Interviewer: What chemical problem does this site pose?

Designer: The target, Endonuclease V from Thermotogales, presents aromatic and aliphatic side chains interspersed with charged ones. A binder has to cover the greasy parts without leaving polar groups buried and unpartnered. All structures and outcomes here come from computer prediction, and none is an experimental measurement.

Interviewer: The target sequence is: MRNEFISEELIQKLKKEQNNLRQKVTITELDISKINIIAGVDVSYFEDKALGVVVVLNKDLELIDVVYSIDKVTFPYIPGFLAFREAPIIFKCFEKLREKNIVPDIVLFDGHGIAHPRGLGIASHIGVLLNIPTIGVAKRKLYGKCVEPKRVGQSTPLFDEEGKIIGYCYLPKKNSHPIYISPGHLSSPETSLEFVKSLIKKHKLPEPTRLAHYYTQKLKENKNI

The starting 63-residue minibinder is: EKEEEEDYFLLTATFRLGNDWFIFYFFAPKGSSKSDILRAFLSFLAMFRIARYYHEEREKKRK

Structure prediction before any mutation:
């Protein structure tokens, strides 16, 4: 059994890096009319390995491509530091997109954008590193306060401690928990909500992250990958 | 030489992407072989190359 102790010195270095990267985050209105290629990202785990998946959809939500990568996991799960665990495998997937000359106009993540204790959830972290518009769509709240929406289709603002809107809580489907939508990079709370709502069909999650999750589970069940 | 109280080796490198400087962090669990550490470091350098590619493609699109 590996000892997963992380020194306080290392934690402080990671927080400092998150604060530095947060200063590079740009929150701006997303021009939805310019989005033609949409990527969704998810990571699943089996044994000591990570399986990263990126799905690529066109603006009609038709599946263009699926890429995946498998590698050893080298960083433990620590709340608020997910990007340090998942970035390596996600970048391996983006290398496969590069080999195919696929450049997404926007990337959606299963996780948070700026709705994070240091304003740098995985969508913000990867978005800054890749310089691509990103949005976080999470199933659980990590940071901020909101009134839970009561009706299907209702959204409520998610506030930070200074009263700024950092995202939205949205109820997409009857008898489901709400989802939490926050901009990552080169997007805004309001246009992120608008865009994500346009990507939700019959499921609670928008199609890019729903399909990414589906393939992480499907490919993981095939132990020959 | 390794310090026995640390569970991880920390590797960092600083790269320029566009007009900004970025620090890339990589971690290897103690007990990893030298070849595993080297392979992971090479993968880390590949992350910089990939980040640079997408930065450049974004700049082309903005023009």
């Amino acid at each position: 059994m590996r000892n997963e102790f992380i020194s306080e010195e290392l934690i402080q270095k990671l927080k400092k890096e998150q604060n530095n990267l947060r200063q590079k985050v740009t929150i701006t209105e997303l021009d939805i009319s310019k989005i033609n290629i949409i990527a969704g990202v998810d990571v699943s785990y089996f044994e000591d390995k990570a399986l990263g998946v990126v799905v690529v959809l066109n603006k009609d939500l038709e599946l263009i491509d699926v890429v995946y990568s498998i590698d050893k996991v080298t960083f433990p799960y620590i709340p608020g530091f997910l990007a340090f665990r998942e970035a390596p495998i996600i970048f391996k997937c983006f290398e496969k997109l590069r080999e195919k000359n696929i450049v997404p106009d926007i990337v959606l993540f299963d996780g948070h954008g700026i709705a994070h204790p240091r304003g740098l959830g995985i969508a913000s972290h990867i978005g800054v590193l890749l310089n691509i518009p990103t949005i976080g769509v999470a199933k659980r709240k990590l940071y901020g306060k909101c009134v839970e929406p009561k009706r299907v289709g209702q959204s409520t603002p998610l506030f930070d401690e200074e009263g700024k809107i950092i995202g939205y809580c949205y109820l997409p489907k009857k008898n489901s928990h709400p989802i939490y939508i926050s901009p990552g990079h080169l997007s805004s709370p309001e246009t992120s909500l608008e865009f994500v709502k346009s990507l939700i069909k019959k499921h609670k999650l928008p199609e890019p992250t729903r399909l990414a999750h589906y393939y992480t589970q499907k490919l993981k069940e095939n132990k020959n990958i | 030489e390794k310090e026995e109280e640390e569970d991880y080796f920390l590797l960092t490198a600083t790269f320029r992407l566009g007009n900004d400087w970025f620090i890339f962090y990589f971690f290897a669990p103690k007990g990893s072989s030298k070849s595993d550490i080297l392979r992971a470091f090479l993968s880390f350098l590949a992350m910089f190359r990939i980040a640079r590619y997408y930065h450049e493609e974004r700049e082309k699109k903005r023009k």

Each step modifies the parent, meaning the best design so far. Does D20->E/F26->Y/R49->K make a worse binder than the parent?

Designer: No, it is predicted to bind about the same, so the parent stays. On the binder's second strand, E20 keeps the salt bridge that D20 makes with target K24, suggesting that either acid can reach. Y26 only grazes the target, and helical position 49 gives up a marginal contact.

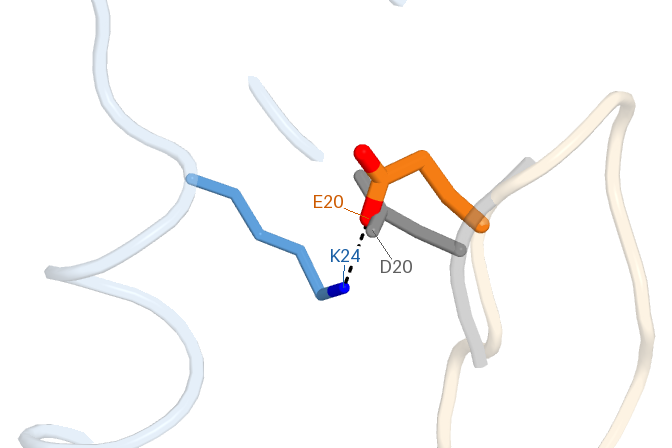
D20->E beside target K24, with the old side chain gray, the new one orange and target residues blue. The close-ups each come from a single predicted structure, whose polar contacts are dashed; the description keeps to bonds found in a majority of the models.

Interviewer: Gain, loss or no change from E6->S/Y25->Q?

Designer: Essentially no predicted change, and neither is kept. In the binder's opening loop, S6 removes a like-charge pairing with target E9 and rests against target S7 and L10. However, binder D7 now approaches target E4, perhaps exchanging one repulsion for another. Q25 lies against target E17, as the tyrosine does.

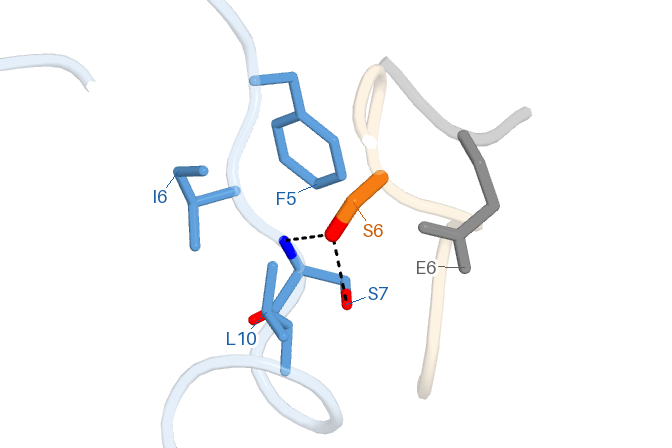
E6->S with target F5, I6, S7 and L10.

Interviewer: Is binding worse or better with F22->W/A51->D/E59->G?

Designer: Far worse in the prediction, with no reliable placement of the binder. In the parent, F22 sits against target K24 and V128, while helical A51 is just within reach of target F91, L129 and L130. An aspartate in such greasy surroundings is a plausible culprit, but tryptophan's bulk or a helix-loosening glycine could contribute.

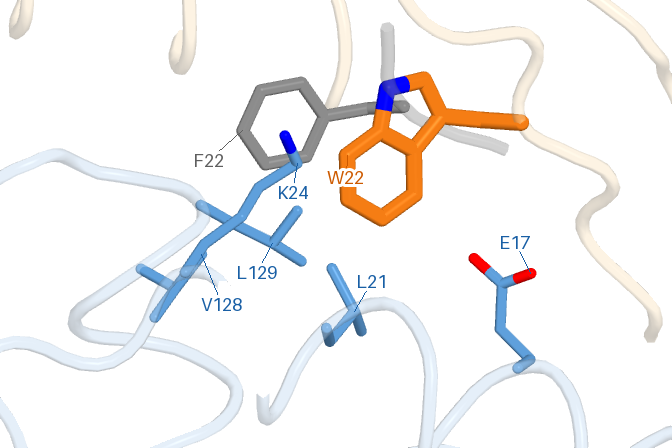
F22->W with target E17, L21, K24, V128 and L129.

Interviewer: Is the effect of E5->D/Y53->F/Y54->I on affinity positive, negative or null?

Designer: Strongly negative, as modelled, and the binding mode becomes uncertain. The parent's Y54 lies among target F94, V103, L130 and I132 and hydrogen-bonds to the target backbone at F94, R98 and I102. Isoleucine has neither the ring nor the hydroxyl. That is my leading suspect, although position 53 also touches the target and no substitution is isolated.

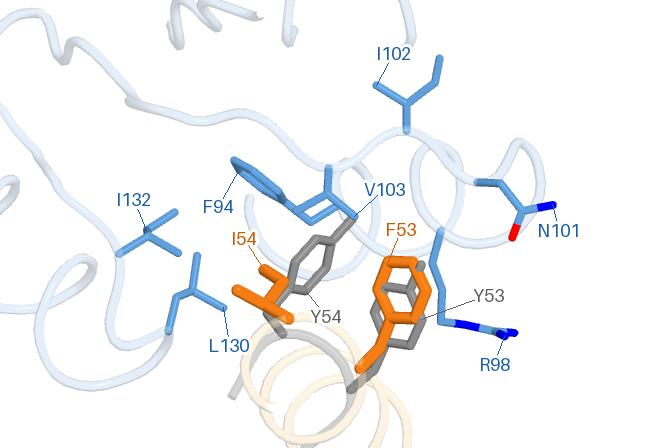
Y54->I and Y53->F with target F94, R98, N101, I102, V103, L130 and I132.

Interviewer: Does E3->K/E4->V leave the binder worse off than its parent?

Designer: No, it is predicted to bind better, and it becomes the parent. Neither loop position touches the target consistently, before or after, so the contacts don't explain this. Removing negative charge might help near the target's acidic N-terminal stretch, but that is conjecture.

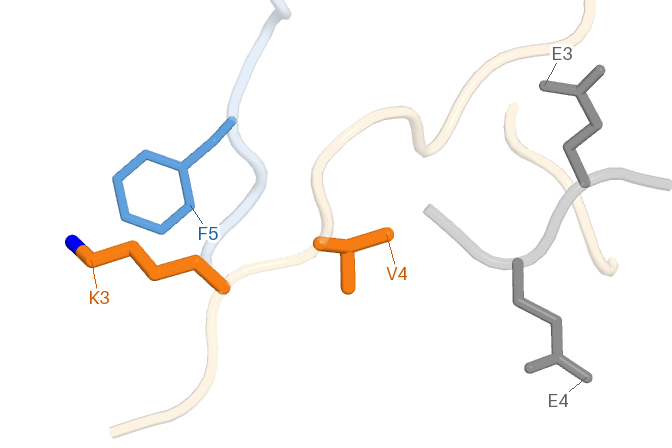
E3->K and E4->V near target F5, with the old binder laid onto the new pose.

Interviewer: Do we gain or lose with K3->W/I50->K/Y54->E?

Designer: A large predicted loss, without a trustworthy pose. In the parent's helix, I50 nestles against target F91, F94 and E95. This step puts charges both there and at position 54, and stripping water from them beside hydrophobic residues is probably costly.

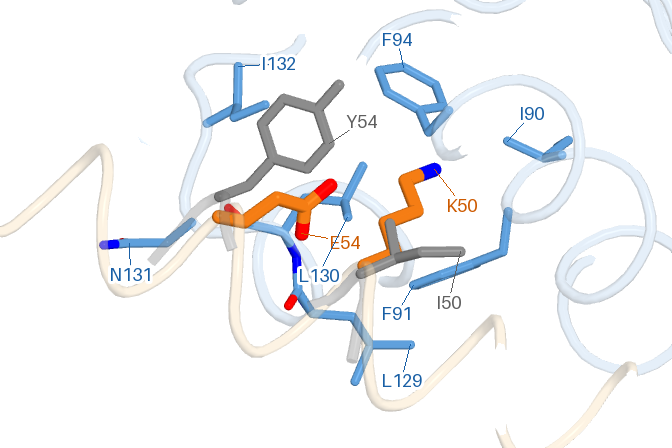
Y54->E and I50->K, laid onto the earlier design's pose, with target F91, F94, L129, L130 and I132.

Interviewer: Worse or better with E6->R/I23->T/I50->V?

Designer: Better, by prediction, and all three carry forward. Where E6 has no lasting contact, R6 forms a salt bridge with target E4 and a backbone hydrogen bond with target F5. The smaller V50 keeps isoleucine's partners, and nearby Y53 gains a hydrogen bond to target N101. T23 stays peripheral. Charge pairing and a snugger helix may both help, but I can't divide the credit.

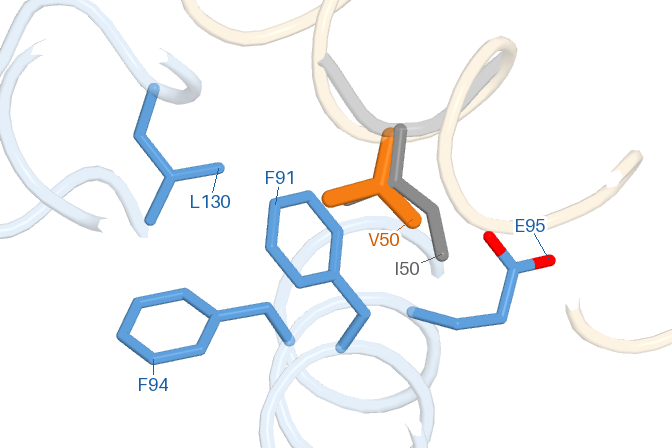
I50->V with target F91, F94, E95 and L130.

Interviewer: What is the effect on affinity of R6->G/F27->V/A51->W?

Designer: The computed effect is strongly negative. Glycine forfeits the salt bridge with target E4. On the second strand, F27 spans target L10, L14, F75 and F84, whereas valine packs only against F75, though its backbone hydrogen-bonds to target T74. W51 does reach target L129, but this apparently cannot compensate, and its bulk may be a burden itself.

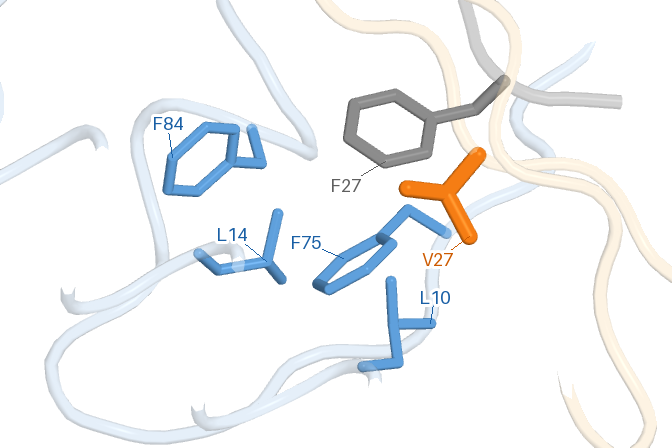
F27->V with target L10, L14, F75 and F84.

Interviewer: Is the binder worse after E5->V/R39->I/Y53->R?

Designer: Yes, it is predicted to bind far worse. R53 keeps the tyrosine's contacts with target R98, V103 and N101, V5 still lies along the target's N-terminal stretch, and I39 remains marginal. The visible damage is nearby: binder V50 leaves target F91, and Y54 loses its hydrogen bonds to the backbone of target R98 and I102. An arginine beside R98 might be nudging the helix out of place.

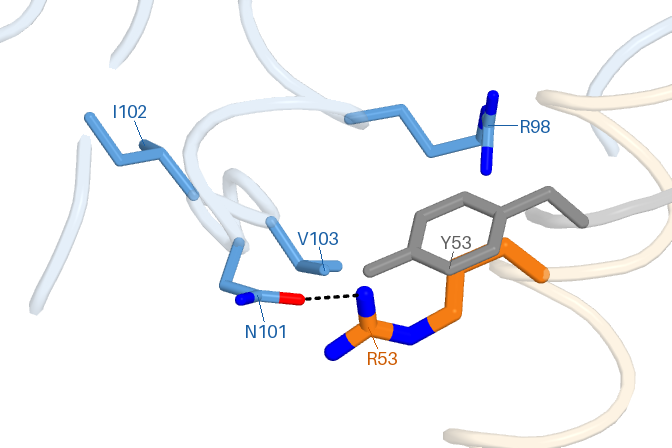
Y53->R with target R98, N101, I102 and V103.

Interviewer: Gain, loss or no change from K2->R/F24->L/V50->M?

Designer: A predicted loss. M50 keeps valine's partners and extends to target R98, but binder R49 loses its packing on that residue and Y53 its hydrogen bond to target N101. L24 still meets target L129, and position 2 stays marginal. Methionine may be too long here, so extra reach need not mean a better fit.

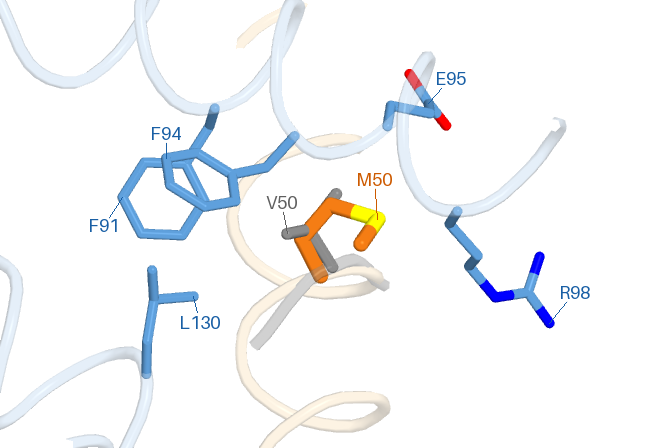
V50->M with target F91, F94, E95, R98 and L130.

Interviewer: Does binding get worse or better with R39->D/S43->G/A51->L?

Designer: Much worse, according to the model. All three helical positions go from brushing the target to having no consistent contact. Binder F22 also loses target V128, and V50 loses target F91. Leucine may be too large for alanine's space, or glycine may weaken the helix.

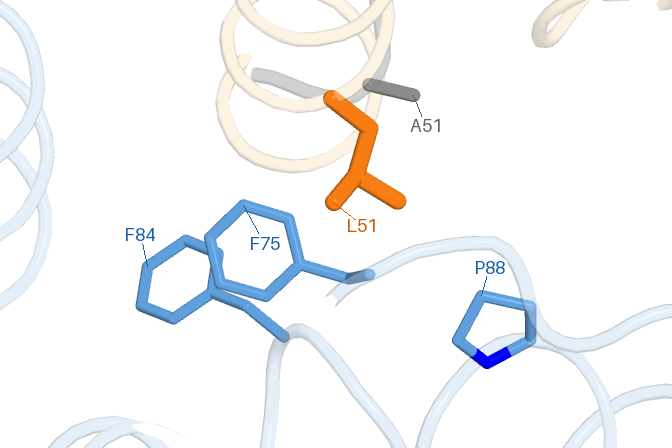
A51->L with target F75, F84 and P88, the old binder laid onto the new pose.

Interviewer: Positive, negative or null for F22->I/S43->N/A51->M?

Designer: Negative for predicted affinity, despite some new contacts. N43 hydrogen-bonds to target D71, and M51 settles against target F91 and L129. But I22 keeps only target K24, losing V128. The missing ring may matter, as may crowding at position 51, where every replacement for alanine so far comes in a losing step.

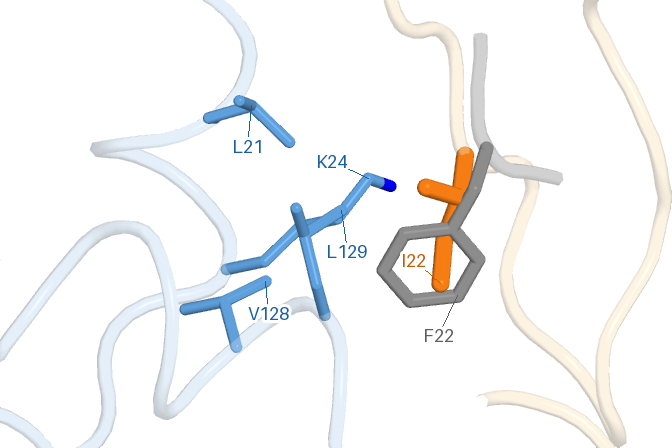
F22->I with target L21, K24, V128 and L129.

Interviewer: Does D7->T/Y8->L/K61->R make a worse binder than the parent?

Designer: No, it is expected to bind better, and it is the new parent. In the loop, L8 packs against target F75, where tyrosine meets target I6, and T7 removes a charge without making a stable contact. R61 trades lysine's salt bridge with target D105 for packing on target V103. Binder F22 gains target L129 and F24 gains target F91, so better hydrophobic seating is a reasonable inference.

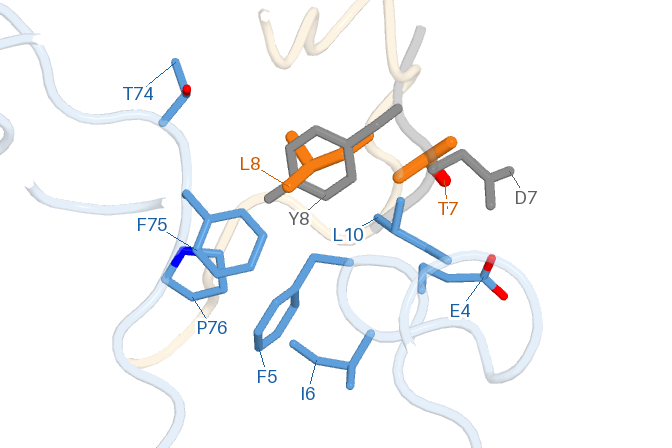
Y8->L and D7->T with target E4, F5, I6, L10, T74, F75 and P76.

Interviewer: And V4->M/F27->I/V50->K: gain, loss or no change?

Designer: A large predicted loss, and the model cannot dock it convincingly. Position 4 is peripheral in the parent, but the other substitutions remove the ring at 27 and put a charge beside target F91 and F94. Both echo earlier losses, and either could be responsible.

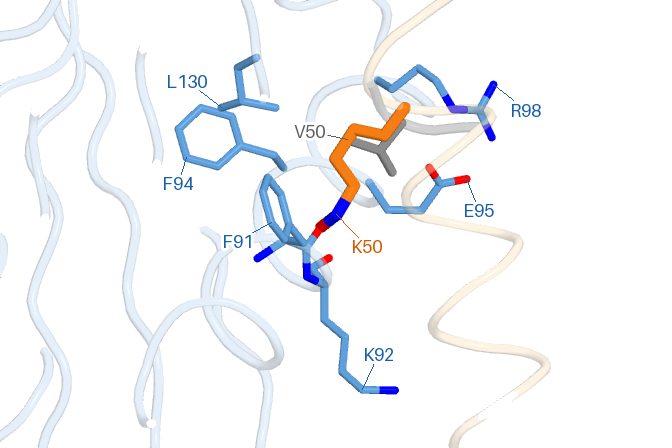
V50->K with target F91, K92, F94, E95, R98 and L130.

Interviewer: Is binding worse or better with F22->Y/S43->M/K60->R?

Designer: Neither; it is predicted to be about unchanged, so the parent stays. Y22 retains target K24, V128 and L129 but loses L21. M43 finds target P88, where serine has no regular partner, and position 60 stays off the interface. A ring of similar size seems tolerated at 22.

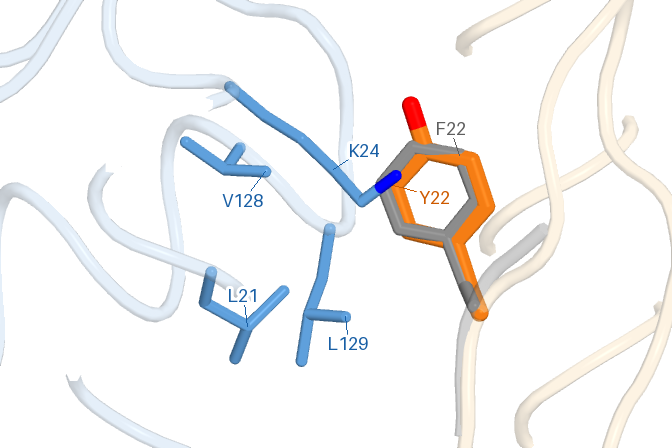
F22->Y with target L21, K24, V128 and L129.

Interviewer: Which design comes out best overall?

Designer: The one carrying E3->K/E4->V, E6->R/I23->T/I50->V and D7->T/Y8->L/K61->R. It is predicted to bind far better than the start, with a confidently modelled interface.

Its sequence is: EKKVERTLFLLTATFRLGNDWFTFYFFAPKGSSKSDILRAFLSFLAMFRVARYYHEEREKRRK

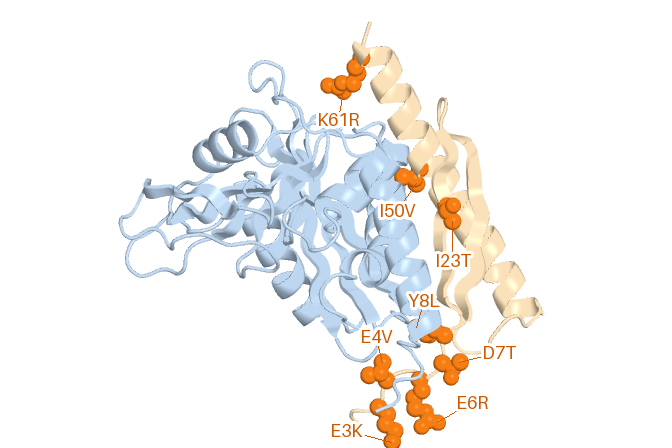
The whole final complex, target pale blue and binder pale orange, with side chains that differ from the start as orange spheres.

Interviewer: So what does this target want from a binder?

Designer: The predictions favor hydrophobic coverage by both strand and helix, though grouped substitutions make each preference an inference. On the strand, that means phenylalanine at 27 against target L10, L14, F75 and F84, and phenylalanine or tyrosine at 22 against target V128 and L129, with an acid at 20 for target K24.

On the helix, they favor a compact branched residue at 50 against target F91 and F94, alanine at 51, and tyrosines at 53 and 54, the latter both packing and bonding to the target backbone. The opening loop fares better with fewer acids, arginine at 6 near target E4 and leucine at 8 against target F75.

They disfavor charges at 50, 51 or 54, bulk at 51, arginine at 53, and aliphatic replacements for the rings at 22, 27 and 54. A new contact seems worth little if it unseats those already in place.